Mutating a nanobody against a NifU domain

The starting design was a 121-residue nanobody that sat against its target with all three CDR loops and part of its framework. That target was a NIF system FeS cluster assembly NifU C-terminal domain-containing protein from Myxococcia. All structures and binding effects described here were computed, not measured.

Target sequence: MTGDNETRRRLEAALDRLRPGLLRDGGNAELLGVGADGTVKLEMQGACATCPAQAVTLRHAVEPLLREAVPSVSAVVPVSGDPTPLDI

Starting nanobody: QVQLQESGGGLVQPGGSLRLSCAASGRISSISESSWFRQAPGKEREFVAVAISFLGRSFYADSVQGRFTVSRDDAKNTVYLQMNSLKPEDTAVYYCAINARRLGGRWRAYWGQGTQVTVSA

Residues are numbered sequentially along each chain, with no antibody scheme. The binder's F37, A97, A109 and W111 gathered around target P52, while its E33, F47 and V50 met target A53. In CDR2, S53 and the backbone of F54 hydrogen-bonded to target D25, and I52, L55 and F59 lay along the target helix carrying V56, T57, H60 and A61. In CDR3, N99 hydrogen-bonded to target T50 and the backbone of target A47, and W107 covered the target's D25, G26, G46 and A47.

With S35R and S53P applied, predicted binding was reduced. Binder S35 had only grazed target P52 and A53, and S53 had hydrogen-bonded to target D25. The mutant could not be placed reliably, so any reason is an inference: arginine may have been too bulky, or proline may have cost the bond and bent CDR2.

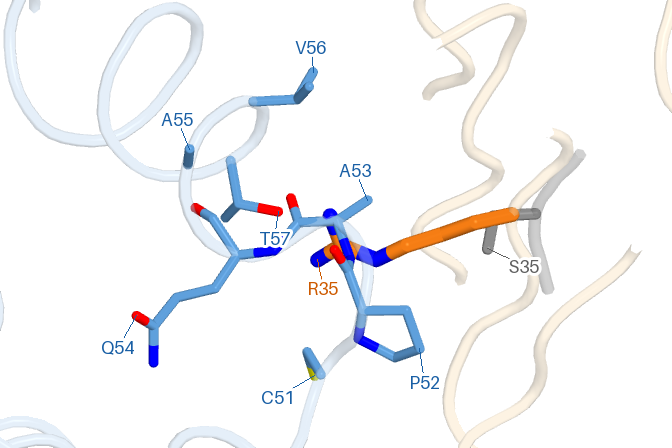
S35R laid onto the earlier pose near target P52 and A53, with the old side chain gray, the new one orange and target residues blue. Only one of the repeated predictions is pictured each time, with dashes for its possible hydrogen bonds; the discussion ignores those that don't recur across predictions.

With S35V and F54V in place, the modelled nanobody engaged the target less well than the starting design did. Binder F54 had rested against target G21, L22, D25 and T57. No dependable structure emerged. Valine would probably cover less of that patch than an aromatic ring, although S35V may also have contributed.

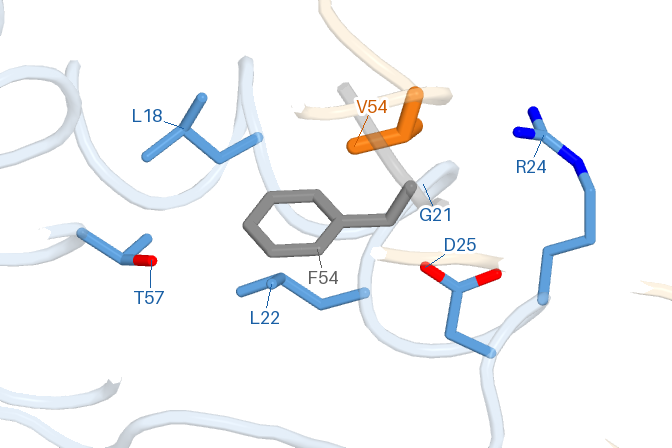
F54V beside target G21, L22, D25 and T57.

For E33Q alone, the predicted interface was about as good as the original. Glutamine kept the packing on target C51 and A53 and the bond to the latter's backbone, and added a hydrogen bond to target T57. Elsewhere, binder R101 and W107 reached target P85, while S53 lost its bond to target D25. The negative charge seemed dispensable, but the mutation was not kept.

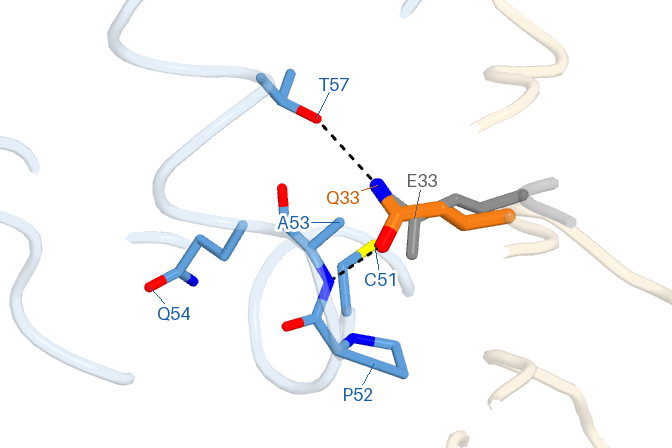
E33Q beside target C51, A53 and T57.

Put simply, E33Q, S53R and N99P together were predicted to make the binder stick less tightly. The new contacts were uncertain, but proline has no side-chain amide to reproduce the hydrogen bonds from binder N99 to target A47 and T50. That made N99P a plausible cause, though this mutant did not isolate it.

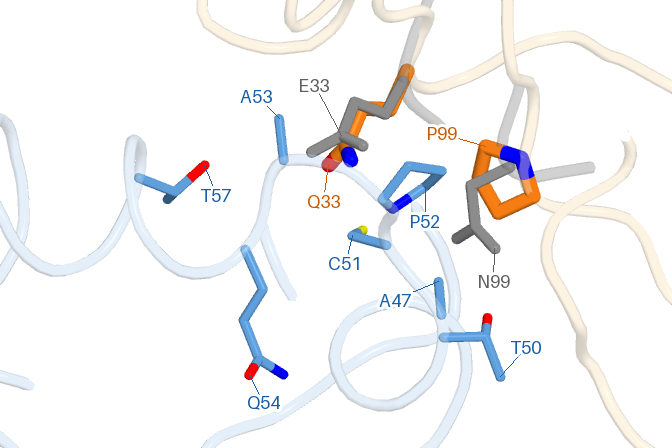
E33Q and N99P laid onto the earlier pose, near target A47, T50, C51 and A53.

The model suggested that S32I with F54Y left affinity lower than before. Binder S32 had just brushed target D25, A47 and C51, while F54 lay against the helix bearing target G21 and L22. Both replacements added bulk, so crowding is possible, but there was no trustworthy pose to confirm it.

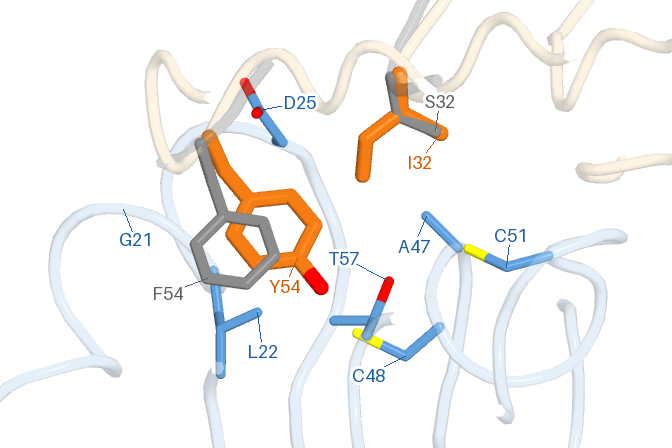
F54Y and S32I among target G21, L22, D25, A47 and C51.

Following V50L, the computed complex was less stable. Binder V50 had packed against target A53, and where the leucine settled could not be established. Its extra carbon may have been hard to accommodate among the neighbours it had in this design.

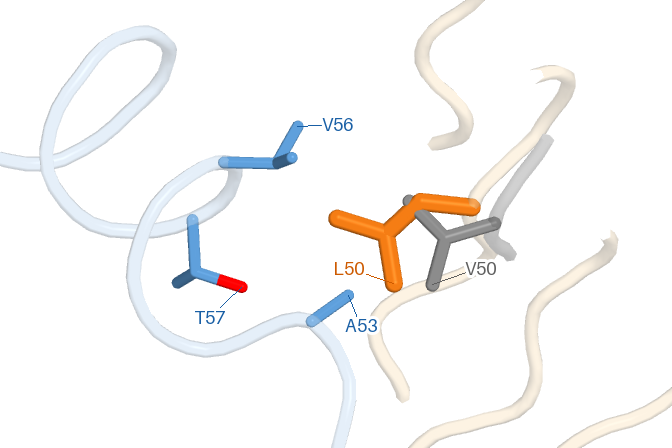
V50L near target A53, V56 and T57.

With L55V applied, binding was predicted to be roughly maintained. Valine touched target A61 just as leucine had, suggesting that a smaller hydrophobic group could do that job. Binder E33 gained a hydrogen bond to target T57, and F54 lost its packing on target D25. The starting sequence remained the best design so far.

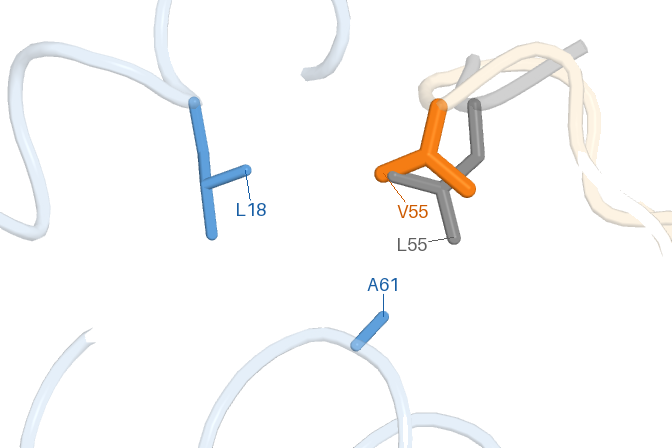
L55V with target L18 and A61.

With I52Y and F59I in place, the model had the target engaged better than by the starting design. Binder I52 had simply packed on target T57, whereas tyrosine both packed and hydrogen-bonded there, a good match for threonine with its methyl and hydroxyl groups. Binder I59 kept the contact with target H60 but gave up target V56.

The effects also spread. Binder S32 bonded to the backbone of target D25, and R101 and R106 reached target P85 and P83 respectively, while E33 let go of target A53 and F54 left target T57. The tyrosine bond is an appealing explanation, but neither mutation was tested alone. Both were carried forward in the new best design so far.

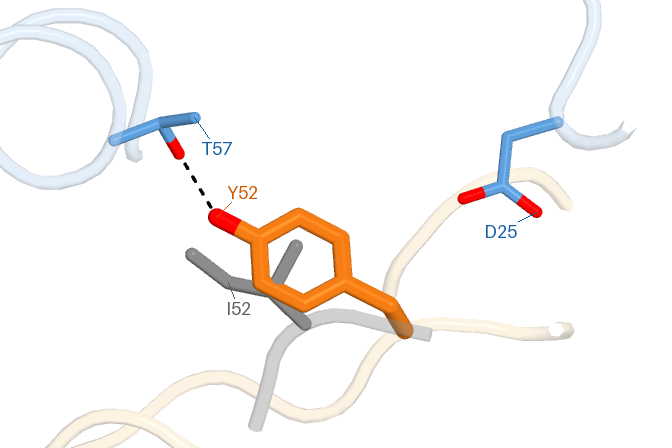
I52Y with target D25 and T57.

For I59Q with A97F, the predicted interface was far worse than that of the best design so far. Binder I59 had leaned on target H60, and A97 had helped surround target P52. No reliable placement was found. Phenylalanine may have taken up room the target's proline needed, and glutamine may have been a poorer packing partner for the histidine.

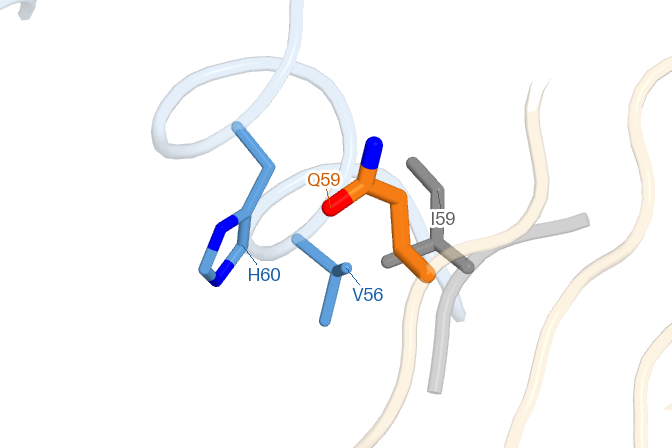
I59Q beside target V56 and H60.

Y52Q with R106K was expected to leave the binder sticking much as before. Glutamine preserved both the packing and the hydrogen bond at target T57, hinting that an aromatic ring was not essential. Lysine lost arginine's contact with target P83. Binder E33 and F37 gained contacts with target A53, perhaps offsetting those that S32, R101 and W107 lost at target D25, P85 and P83. Neither mutation was kept.

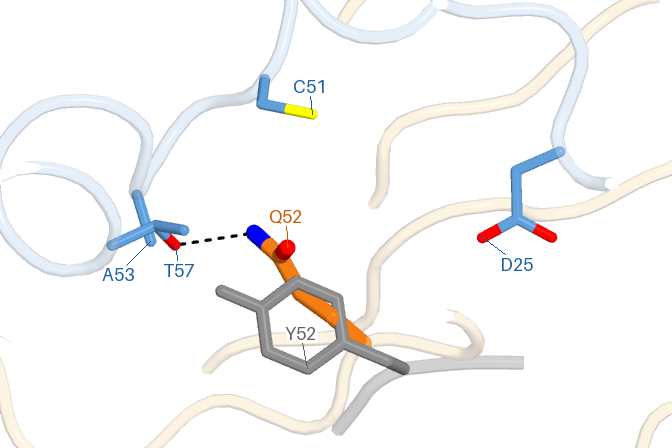
Y52Q near target D25, A53 and T57.

The model suggested that R106F with W107H left affinity far lower. Binder R106 had touched target P83. W107 had spread over target G26, G46, A47, T50 and P83, hydrogen-bonding to the target backbone at G26 and P83. Glycines leave backbone exposed for a broad, flat ring to lie on, and histidine probably covered too little of it. Without a dependable pose, the two mutations' roles remained unclear.

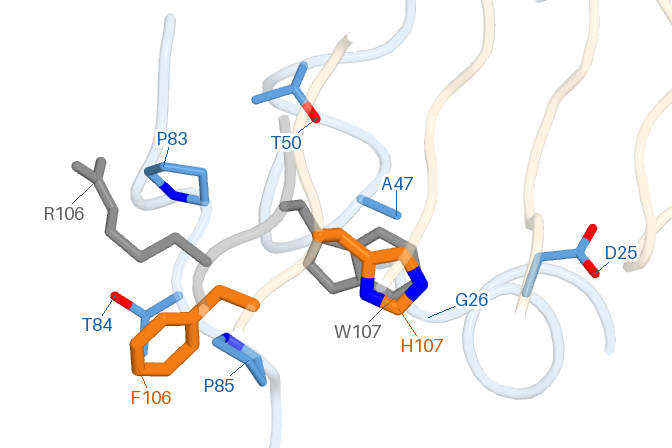
W107H and R106F laid onto the earlier pose, near target G26, A47, T50 and P83.

Following S32Y and R101F, the modelled complex was much less stable. Binder S32 had bonded to the backbone of target D25, and R101 had rested on target P85. The mutant's geometry was unresolved. Tyrosine may not have fitted where serine did, and losing a positive charge near the target's acidic tail may have hurt too.

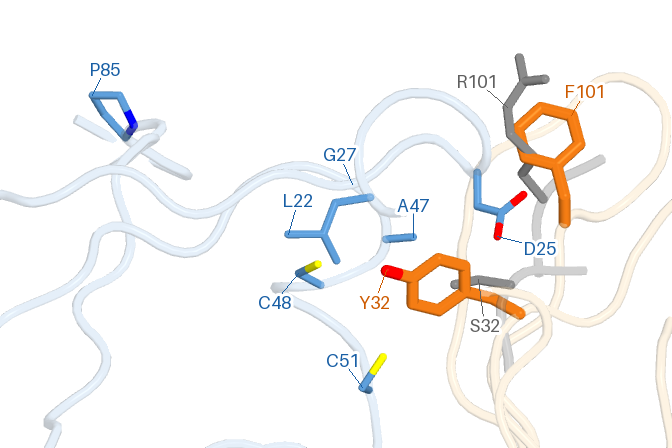
S32Y and R101F with target D25, A47, C51 and P85.

With S53R applied, predicted binding was enhanced. Arginine, like the serine in the best design so far, only skimmed target D25, so direct contacts do not explain the gain. Longer-range attraction to the aspartate is one possibility. Nearby, binder E33 gained packing on target P52 and recovered its bond to the backbone of target A53, while S32 traded its bond to target D25 for packing. S53R joined I52Y and F59I in the best design so far.

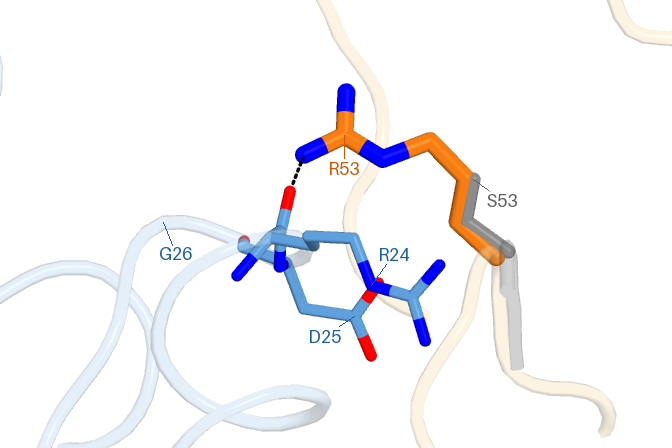
S53R beside target R24, D25 and G26.

With L55V and N99P in place, predicted engagement was far worse than for that updated design. Binder L55 had by now moved onto target G21 and L22, with a backbone bond to target D25, so the earlier tolerance of valine may no longer have applied. Proline would also remove the side-chain bonds from binder N99 to target A47 and T50. No reliable structure was available to separate these explanations.

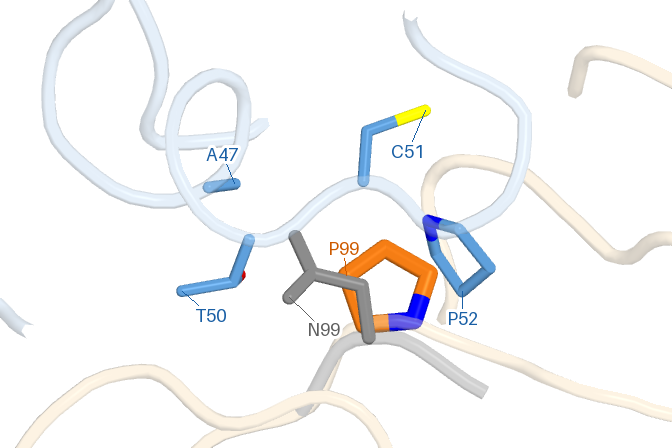
N99P beside target A47, T50, C51 and P52.

For E33Q with N99P, the computed interface was worse than that of the best design so far. Binder P99 still touched target A47 and C51, but asparagine's hydrogen bonds were gone. Q33 packed on target D25 and C51, giving up glutamate's hold on target P52 and A53. Packing alone apparently could not replace the polar anchors on this stretch of the target.

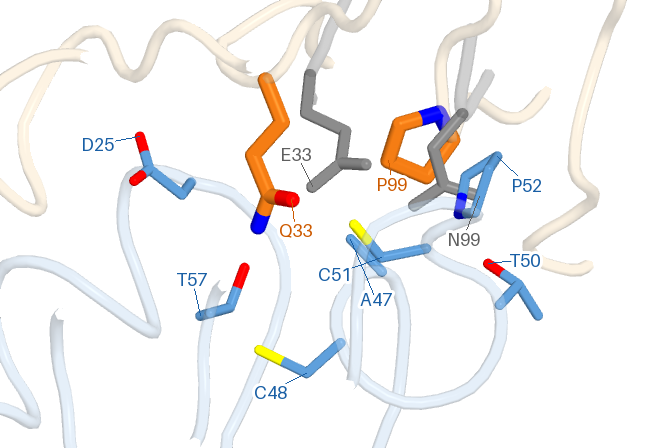
N99P and E33Q among target D25, A47, T50 and C51.

Combining E33Q, N99P and G104S was predicted to make the binder stick less tightly than the best design so far. Binder position 104 made no lasting target contact as either glycine or serine. P99 packed on target A47, T50 and C51 without hydrogen bonds, and Q33 touched only target D25. Binder R101 and R106 also slipped off the target's tail. The added serine did not rescue the pair.

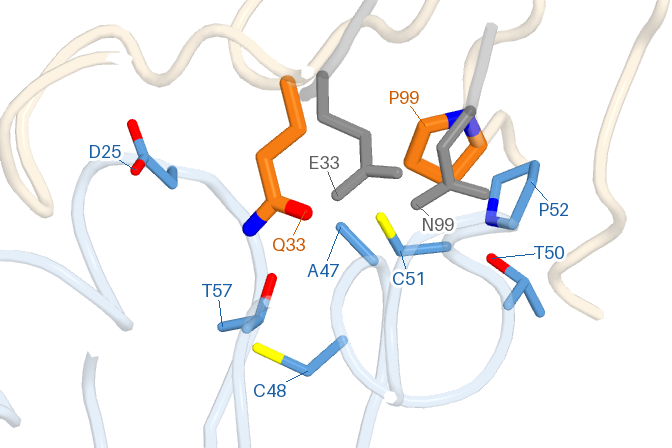
N99P and E33Q in the mutant carrying G104S, near target D25, A47, T50 and C51.

The model suggested that E33Q, V50L and R57M together left affinity higher than before. Binder R57 had made no stable contact, whereas methionine packed on target A61, a natural partner for a flexible nonpolar side chain. Q33 stayed on target C51 and moved its hydrogen bond from the backbone of target A53 to that of target A47. L50 touched target A53, as valine had. Binder S32, Y52 and R53 made new interactions with target D25, though some packing was lost, including L55 on target L22 and W111 on target P52.

All three mutations were kept. On the starting design E33Q had been neutral and V50L unfavorable, but the background had since changed, so R57M cannot be given sole credit.

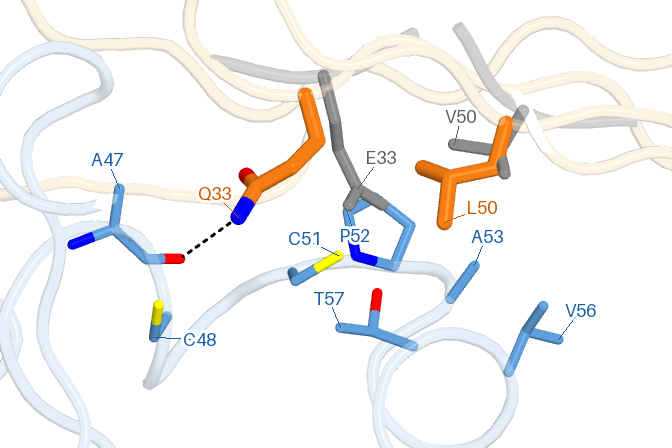
E33Q and V50L near target A47, C51 and A53.

That mutant was the best design overall. It carried E33Q, V50L, I52Y, S53R, R57M and F59I, had a confidently modelled interface, and was predicted to bind far better than the start.

Final nanobody: QVQLQESGGGLVQPGGSLRLSCAASGRISSISQSSWFRQAPGKEREFVALAYRFLGMSIYADSVQGRFTVSRDDAKNTVYLQMNSLKPEDTAVYYCAINARRLGGRWRAYWGQGTQVTVSA

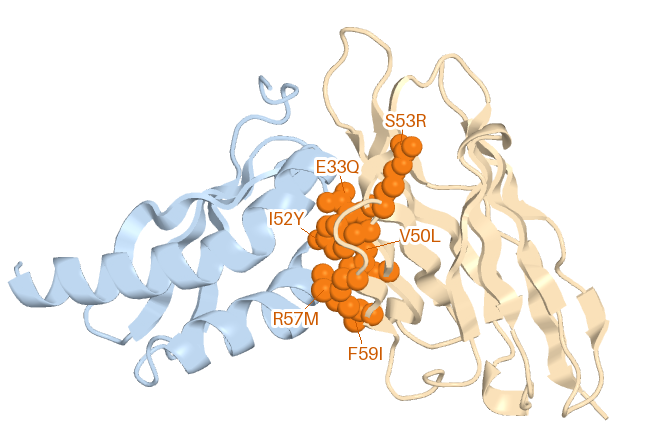
The final complex, with the target pale blue, the binder pale orange and side chains that differ from the start as orange spheres.

For this target, the predictions favor nonpolar packing around its P52 and A53, bordered by hydrogen bonds. Binder F37, F47, L50, A97 and A109 supplied that packing, although leucine at 50 did well only in combination. Along the target's helix from V56 to A61, they favor a residue at binder position 52 that can both pack and hydrogen-bond, such as tyrosine or glutamine, accompanied by hydrophobic M57 and I59. Target D25 was held by binder S32 and the backbone of R53, F54 and L55, with arginine preferred to serine at 53. Either glutamate or glutamine served at binder position 33.

In CDR3, the predictions favor keeping N99 for its bonds to target A47 and T50, W107 for its broad cover of target G26, G46 and P83, and R101 against target P85. Binder R106 ended in a salt bridge with target D82, though lysine had been tolerated earlier. They argue most consistently against proline at binder position 99. They also caution against bulky residues at 32, 35 and 97 and smaller ones at 54 and 107, bearing in mind that each of these changes was tested only alongside other mutations.